# Reading a minibinder's interface, swap by swap

The starting design is a helical minibinder of 89 residues, and its target is a YbaK/prolyl-tRNA synthetase associated region from Brachyspira.

Target sequence: MISEKVLKVLNELGIEHKEFEEKGATKTVEDAAKSLNIEKGQVAKSILLKPVKKDFFMLIASGDKKISSKKTKEYFGCKTNFASAEDTYNLTGFTFGGVCPFGIDERITVLVDKSMKRFDDLYIACGSDSSLAKMSYDEIINKISNIEVDLTE

Starting design: SEELRRILSDLRSLEKRLIRAALNDEPDEAEQRRLKRLVREVLERVKGEGLVSEEDVESVDRIEESDLYSFIKIMAEGQRRVRAAIAAQ

This is the structural model for those sequences.
């Protein structure tokens, strides 16, 4: 179930969203793609990254792509780790499967990966393992973050 | 139980190893296969405690060996379930 904090943000921004009755229906990219009968690339994943010399960033990218070690190192100017489950929870209050850019601390910079431009509609977790927000690439850029990157392969 | 605590310790250790490997160490195919085997082995122990299903374990086999981020997520979920089981005792 979407929390009150996340739901408030979705409603304030006018973002279409859906809750699923089955627990875990959107827990993974594969689960979400199956639940909606869509391509995995249309399911966006939100991933916290920790460049060793910088604070945390959140990357939104298509679910069918891998995050590139080479591109992230070039972009951040240093080695980068995925955030641990503990750090993710402590920073956002989300567990994996529900991590989303909605209602997070504004000090976390959100990066929007160009991989998502391939699709008209994207589906993004929104705080639980049984809910998705539906957004176009333009909506993500305009409502979430205008920082475009190319960090996938 | 003491076994649950040992499983939790192993899940945490493997998560840390996977995080280091995923974007920094550029593990070769042999190391990737080894990491996947370790993930499967510890998840079997979690299943042995009744905290994940056979399908959860079998799903590991379908994950590409290079997809270390998926393995990180599985270790994190295993930790959550084991912690909940310890707390329930």
């Amino acid at each position: 179930m979407i929390s009150e904090k996340v739901l408030k943000v979705l409603n304030e921004l006018g973002i279409e969203h859906k809750e699923f009755e089955e627990k875990g229906a959107t827990k993974t990219v594969e689960d979400a793609a199956k639940s909606l009968n869509i391509e995995k690339g249309q399911v966006a994943k939100s991933i916290l990254l920790k460049p060793v010399k910088k604070d945390f960033f959140m990357l939104i990218a298509s679910g069918d792509k891998k995050i590139s070690s080479k591109k992230t190192k070039e972009y951040f100017g240093c080695k980068t780790n995925f955030a641990s489950a503990e750090d993710t929870y402590n920073l956002t209050g989300f567990t994996f499967g529900g991590v989303c850019p909605f209602g997070i601390d504004e000090r976390i910079t959100v990066l929007v990966d160009k991989s998502m431009k391939r699709f008209d509609d994207l589906y993004i977790a929104c705080g639980s393992d049984s809910s998705l927000a539906k957004m176009s690439y333009d909506e993500i850029i305009n409502k979430i973050s205008n920082i475009e990157v190319d960090l996938t392969e | 139980s003491e076994e649950l605590r040992r499983i939790l310790s192993d899940l945490r250790s493997l998560e840390k190893r996977l995080i280091r490997a995923a974007l920094n160490d550029e593990p070769d195919e042999a190391e990737q296969r080894r990491l996947k085997r370790l993930v499967r082995e510890v998840l079997e122990r979690v299943k042995g405690e009744g905290l994940v299903s056979e399908e959860d374990v079998e799903s590991v086999d379908r994950i590409e060996e290079s997809d270390l981020y998926s393995f990180i997520k599985i270790m994190a979920e295993g930790q959550r379930r084991v912690r909940a089981a310890i707390a329930a005792q």

All structures here are computed, as is every verdict on whether a swap helps, harms or preserves binding; nothing is measured.

The binder touches the target through its first helix, the following loop and its fourth helix. Its Ala22, Leu23, Tyr69 and Ile72 gather around the target's Phe82, on a strand. Binder Glu15 and Ile19 lie against target Ser84, while binder Lys73 and Ala76 meet target Phe96. Binder Glu77 forms a salt bridge with target Lys27.

Each variant is made from the best design so far and compared with it.

## L23S

Q: What does L23S, in the loop after the first helix, do?

A: Computed binding goes down sharply. Leu23 nestles among target Ile67, Thr80, Asn81 and Phe82, but with serine no reliable pose emerges. A small polar side chain probably leaves this spot unfilled.

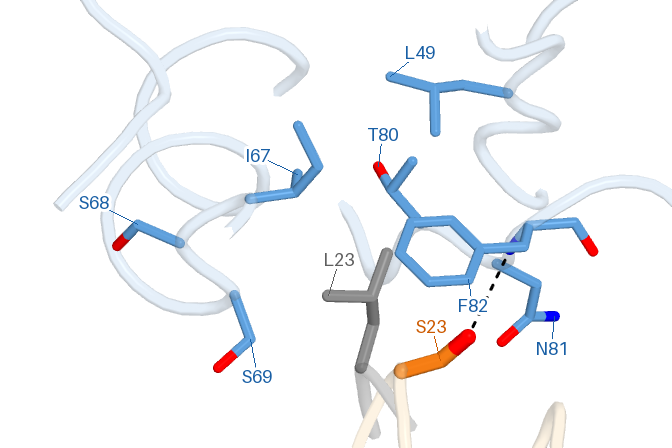
L23S near target Ile67, Thr80 and Phe82, with the old side chain gray, the new one orange and target residues blue. Throughout, dashed lines are the polar contacts of just the one model drawn; only those that persist from model to model count as bonds in the text.

## L23N

Q: How does L23N fare?

A: The predicted effect is strongly negative, again without a trustworthy pose. Asparagine is close to leucine in size, which suggests that the site needs hydrophobic character as well as bulk.

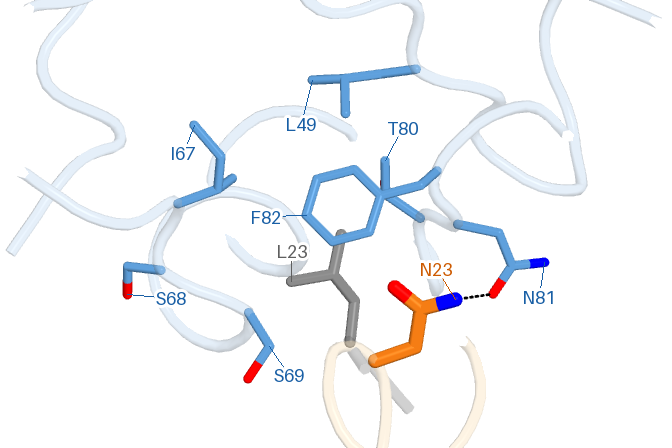
L23N beside target Ile67, Asn81 and Phe82.

## I19Y

Q: What follows from I19Y, in the first helix?

A: Computed binding stays about level. Isoleucine rests on target Asn81 and Ser84; tyrosine, in a different pose, meets Ala83, Ser84, Ala85 and Phe96. The new arrangement offers no clear advantage, so Ile19 stays.

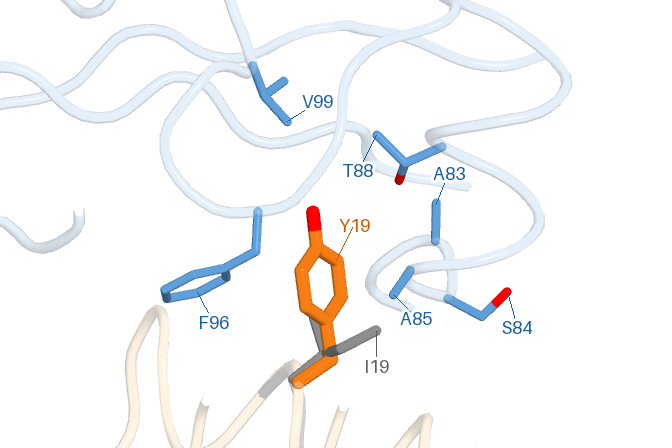
I19Y with target Ala83, Ser84, Ala85 and Phe96, the old binder overlaid on the new pose.

## I19L+A22Q

Q: What happens with I19L+A22Q?

A: This variant is expected to be a much weaker binder, and its placement is uncertain. Glutamine may crowd target Phe82, where alanine fits, or leucine may sit poorly on Asn81 and Ser84. The two effects cannot be separated.

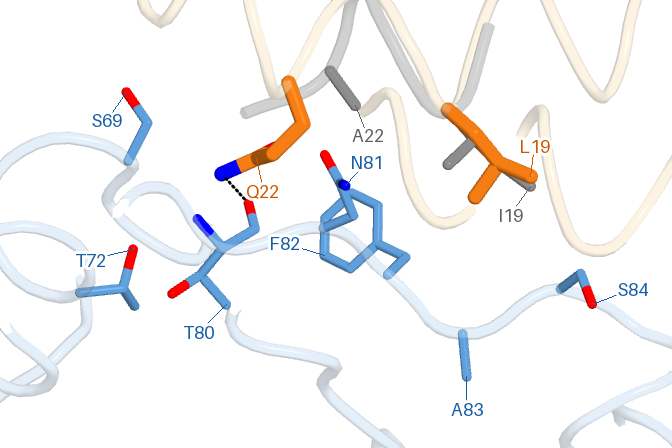
I19L+A22Q near target Asn81, Phe82 and Ser84.

## S70D+K73V

Q: How does the fourth helix take S70D+K73V?

A: The predicted effect is positive, and both swaps are carried forward. Binder position 70 has no lasting target contact before or after, while valine replaces lysine against target Phe96. An uncharged, hydrophobic neighbor may suit that ring, though neither swap is tested alone.

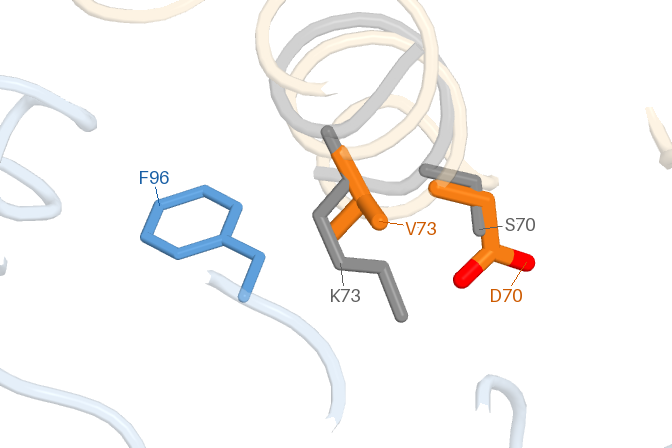
S70D+K73V with target Phe96.

## V73I+A76Y

Q: What comes of V73I+A76Y, in the same helix?

A: Computed binding goes down. Ile73 still touches target Phe96, but Tyr76 meets Ala85, Glu86 and Tyr89 instead. The binder shifts, and its first helix loses contacts, including the Arg12 salt bridge to target Glu86. The added bulk may be hard to accommodate.

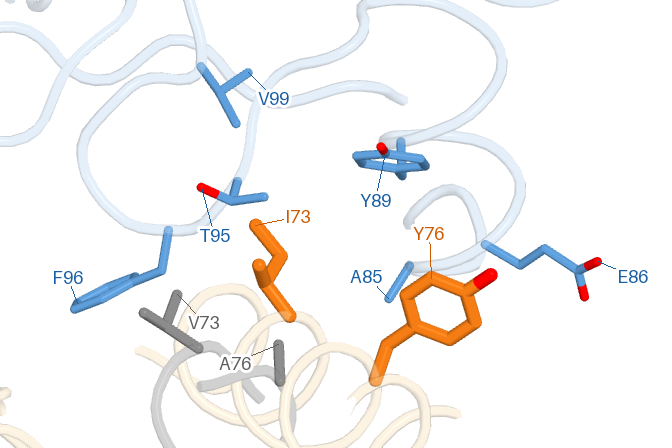
V73I+A76Y among target Ala85, Glu86, Tyr89 and Phe96.

## L23K+I72F

Q: What about L23K+I72F, in the loop and fourth helix?

A: The predicted effect is large and negative. Lys23 hydrogen-bonds to target Ser69 and Asn81 but lacks leucine's packing, and Phe72 leaves target Phe82 for Ser84 and Phe96 as the pose moves. Both positions give up Phe82, so either swap could be responsible.

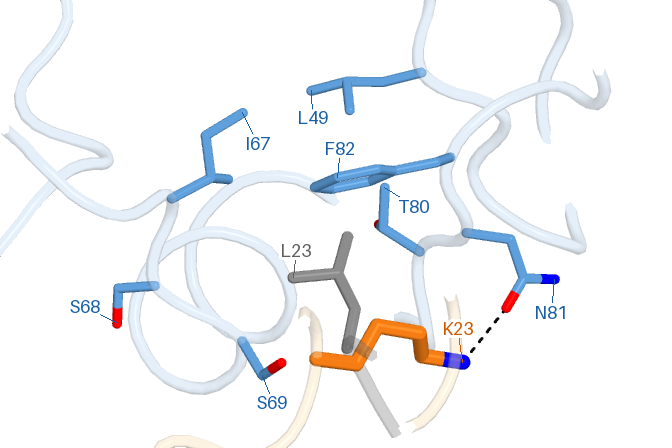
L23K near target Ser69, Asn81 and Phe82.

## D67N+Y69H

Q: Where does D67N+Y69H, around the start of the fourth helix, lead?

A: A weaker binder is expected. Neutral Asn67 loses aspartate's salt bridge to target Lys66. His69 keeps tyrosine's partners, target Ile47 and Phe82, but offers a smaller ring. Either change could contribute.

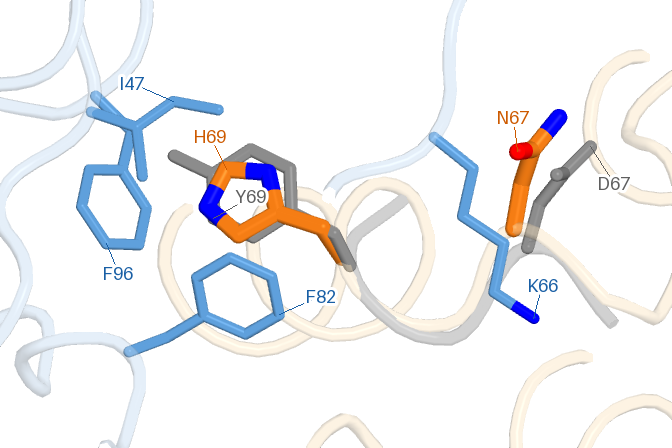
D67N+Y69H with target Ile47, Lys66 and Phe82.

## E26R

Q: What does the charge reversal E26R do in the loop after the first helix?

A: Computed binding goes up, and Arg26 joins the best design so far. Glu26 only grazes target Ser69 and arginine has no steady partner, so the benefit seems indirect.

The loop's contacts rearrange. Binder Ala22 and Asn24 gain backbone hydrogen bonds to target Lys79 and Ser69, respectively, and binder Asp25 pairs with target Lys73. In exchange, Leu23 loses its hydrogen bond to Ser69, and Asn24 lets go of Lys79 and Asn81.

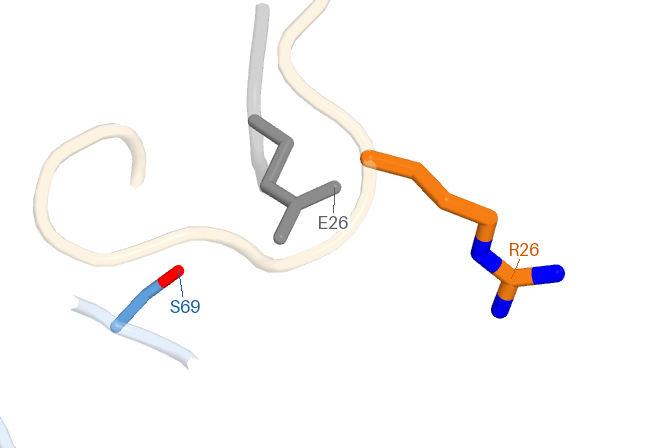
E26R near target Ser69.

## Y69L

Q: How does Y69L, in the fourth helix, turn out?

A: Computed binding goes down steeply. Leucine still touches target Ile47 and Phe82 and adds Lys45, but the pose shifts and binder Glu15 and Ile19 lose contacts. Tyrosine's broad ring may seat the binder better than the smaller leucine or histidine.

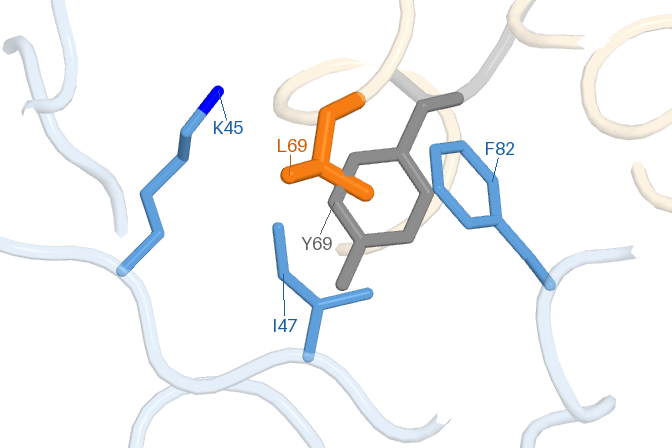
Y69L with target Lys45, Ile47 and Phe82.

## E64P+E77D

Q: What results from E64P+E77D, in a loop and the fourth helix?

A: The variant is expected to be a far weaker binder. Pro64 brushes target Glu30 and Lys40, where glutamate had no regular partner, and Asp77 keeps the salt bridge to target Lys27. The binder moves, however, losing the three loop contacts that came with Arg26.

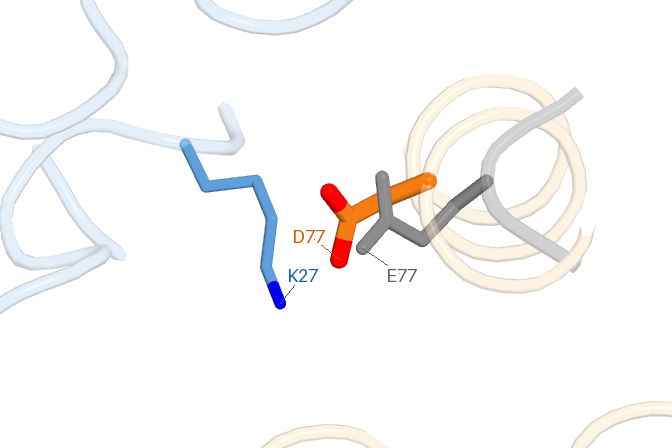
E77D beside target Lys27.

## N24H

Q: What is the effect of N24H, in the loop after the first helix?

A: The predicted effect is strongly negative. Histidine trades the backbone hydrogen bond to target Ser69 for contacts with Lys79 and Asn81. The pose shifts and binder Glu15 and Ile19 lose their packing, so the ring may fit this loop poorly.

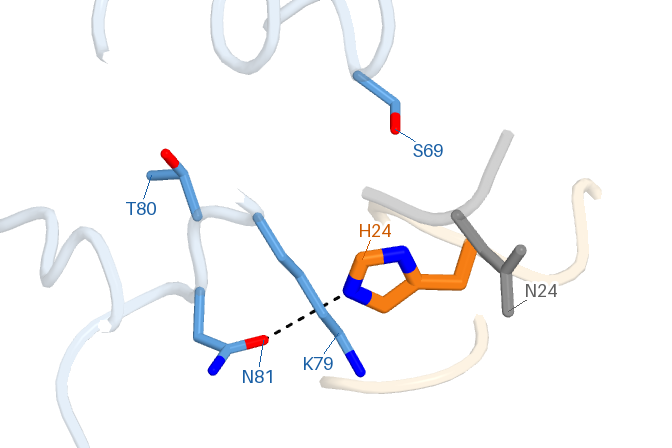
N24H among target Ser69, Lys79 and Asn81.

## I19A

Q: How does I19A change things in the first helix?

A: Computed binding goes down. Alanine merely skims target Phe82, lacking isoleucine's contacts with Asn81 and Ser84, and the binder shifts. Since tyrosine is tolerated here, the position seems to need some bulk.

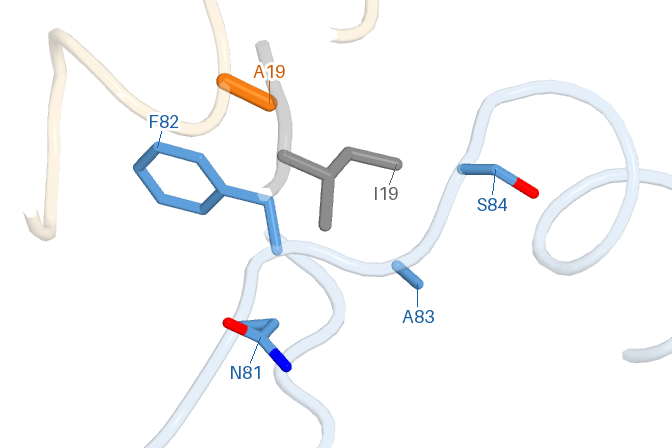
I19A near target Asn81, Phe82 and Ser84.

## E3R

Q: What does E3R, at the start of the first helix, bring?

A: The predicted effect is negative. Neither side chain holds on to the target. Binder Ala22 loses a backbone hydrogen bond and Leu23 regains one, but the contacts offer no clear explanation.

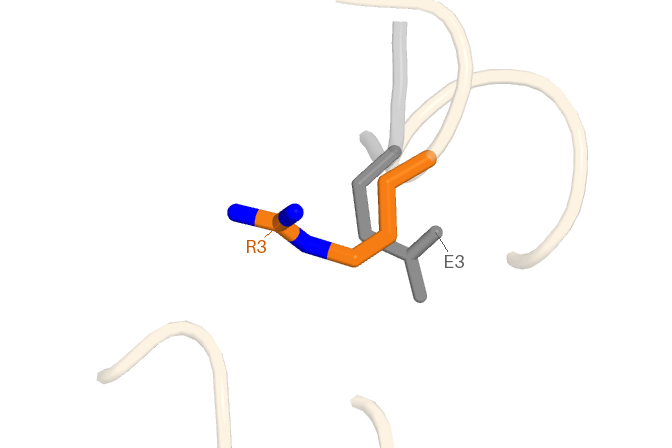
E3R, with no target residue near enough to draw.

## D25E

Q: What happens with D25E, in the loop after the first helix?

A: It is expected to make a weaker binder. Glutamate keeps the charge yet loses the salt bridge to target Lys73, and binder Ala22 and Asn24 lose their backbone hydrogen bonds. Aspartate's shorter reach apparently suits this loop.

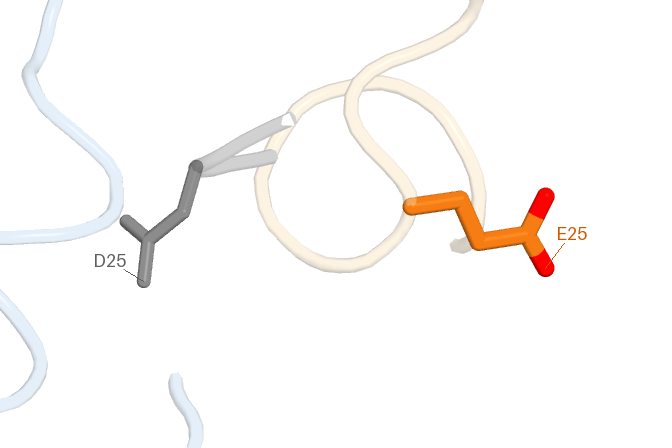
D25E with the old binder overlaid on the new pose and no target residue near enough to draw.

## N24H+V42I

Q: How does N24H+V42I, which includes a second-helix swap, fare?

A: Computed binding goes down heavily. His24 loses the bond to target Ser69, while binder position 42 stays out of contact. The pose moves, detaching binder Glu15 from target Ser84 and Ala85. N24H alone already gives a large predicted loss, and V42I does not rescue it.

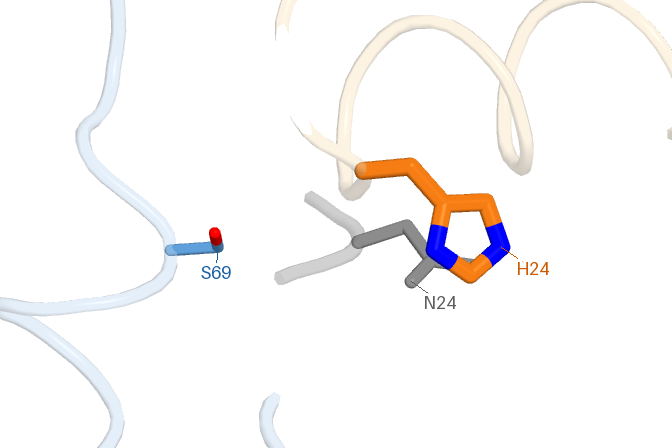
N24H near target Ser69.

## E65P+E77D

Q: What comes of E65P+E77D, in a loop and the fourth helix?

A: A much weaker binder is expected. Binder position 65 has no stable target contact either way. Asp77 still pairs with target Lys27 but also nears the like-charged Asp129, and the shifted pose costs first-helix packing.

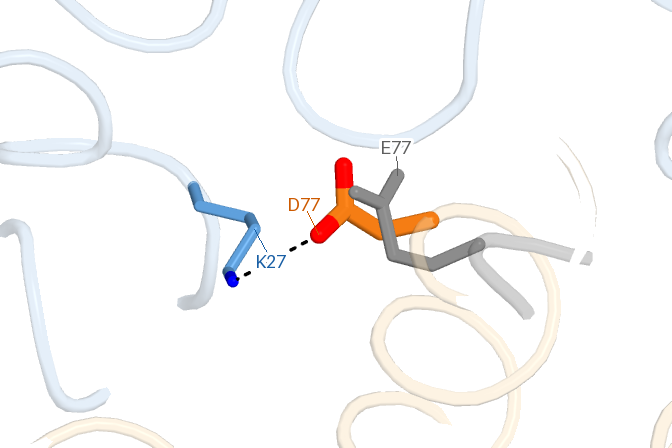
E77D next to target Lys27.

## E77D

Q: What does E77D do by itself?

A: The predicted effect is large and negative, so this swap could account for the losses in both proline variants. The salt bridge to target Lys27 survives, but binder Arg12 loses target Glu86, and Ala22 and Asn24 lose their backbone hydrogen bonds. Reaching Lys27 with a shorter side chain may strain the rest of the interface.

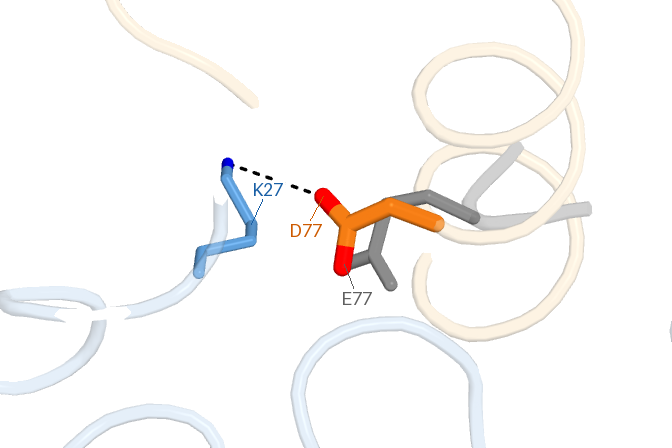
E77D with target Lys27.

## The best design and what the target wants

The best design overall carries E26R+S70D+K73V. It is expected to be a much stronger binder than the start, and its interface is modelled with confidence.

Final design: SEELRRILSDLRSLEKRLIRAALNDRPDEAEQRRLKRLVREVLERVKGEGLVSEEDVESVDRIEESDLYDFIVIMAEGQRRVRAAIAAQ

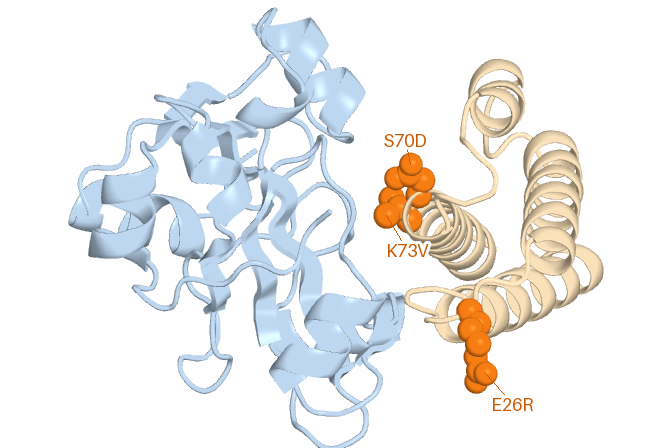
The final complex, with the target pale blue, the binder pale orange and side chains that differ from the start as orange spheres.

The predictions favor hydrophobic cover around target Phe82, above all from binder Leu23 and the ring of Tyr69, alongside Ala22 and Ile72. Binder position 19 needs more bulk than alanine. Against target Phe96, compact Val73 and Ala76 do well, though the evidence comes from paired swaps.

Around this core, the predictions favor acids of the right length facing target lysines: binder Asp25 for Lys73 and Glu77 for Lys27, with Asp67 for Lys66 less firmly established. Asn24 and Arg26 appear to support the loop's hydrogen bonds.

They argue against polar residues at binder position 23, histidine at 24, arginine at 3 and smaller side chains at 69. They also warn against treating aspartate and glutamate as interchangeable, since even a swap that keeps its salt bridge can lower computed binding.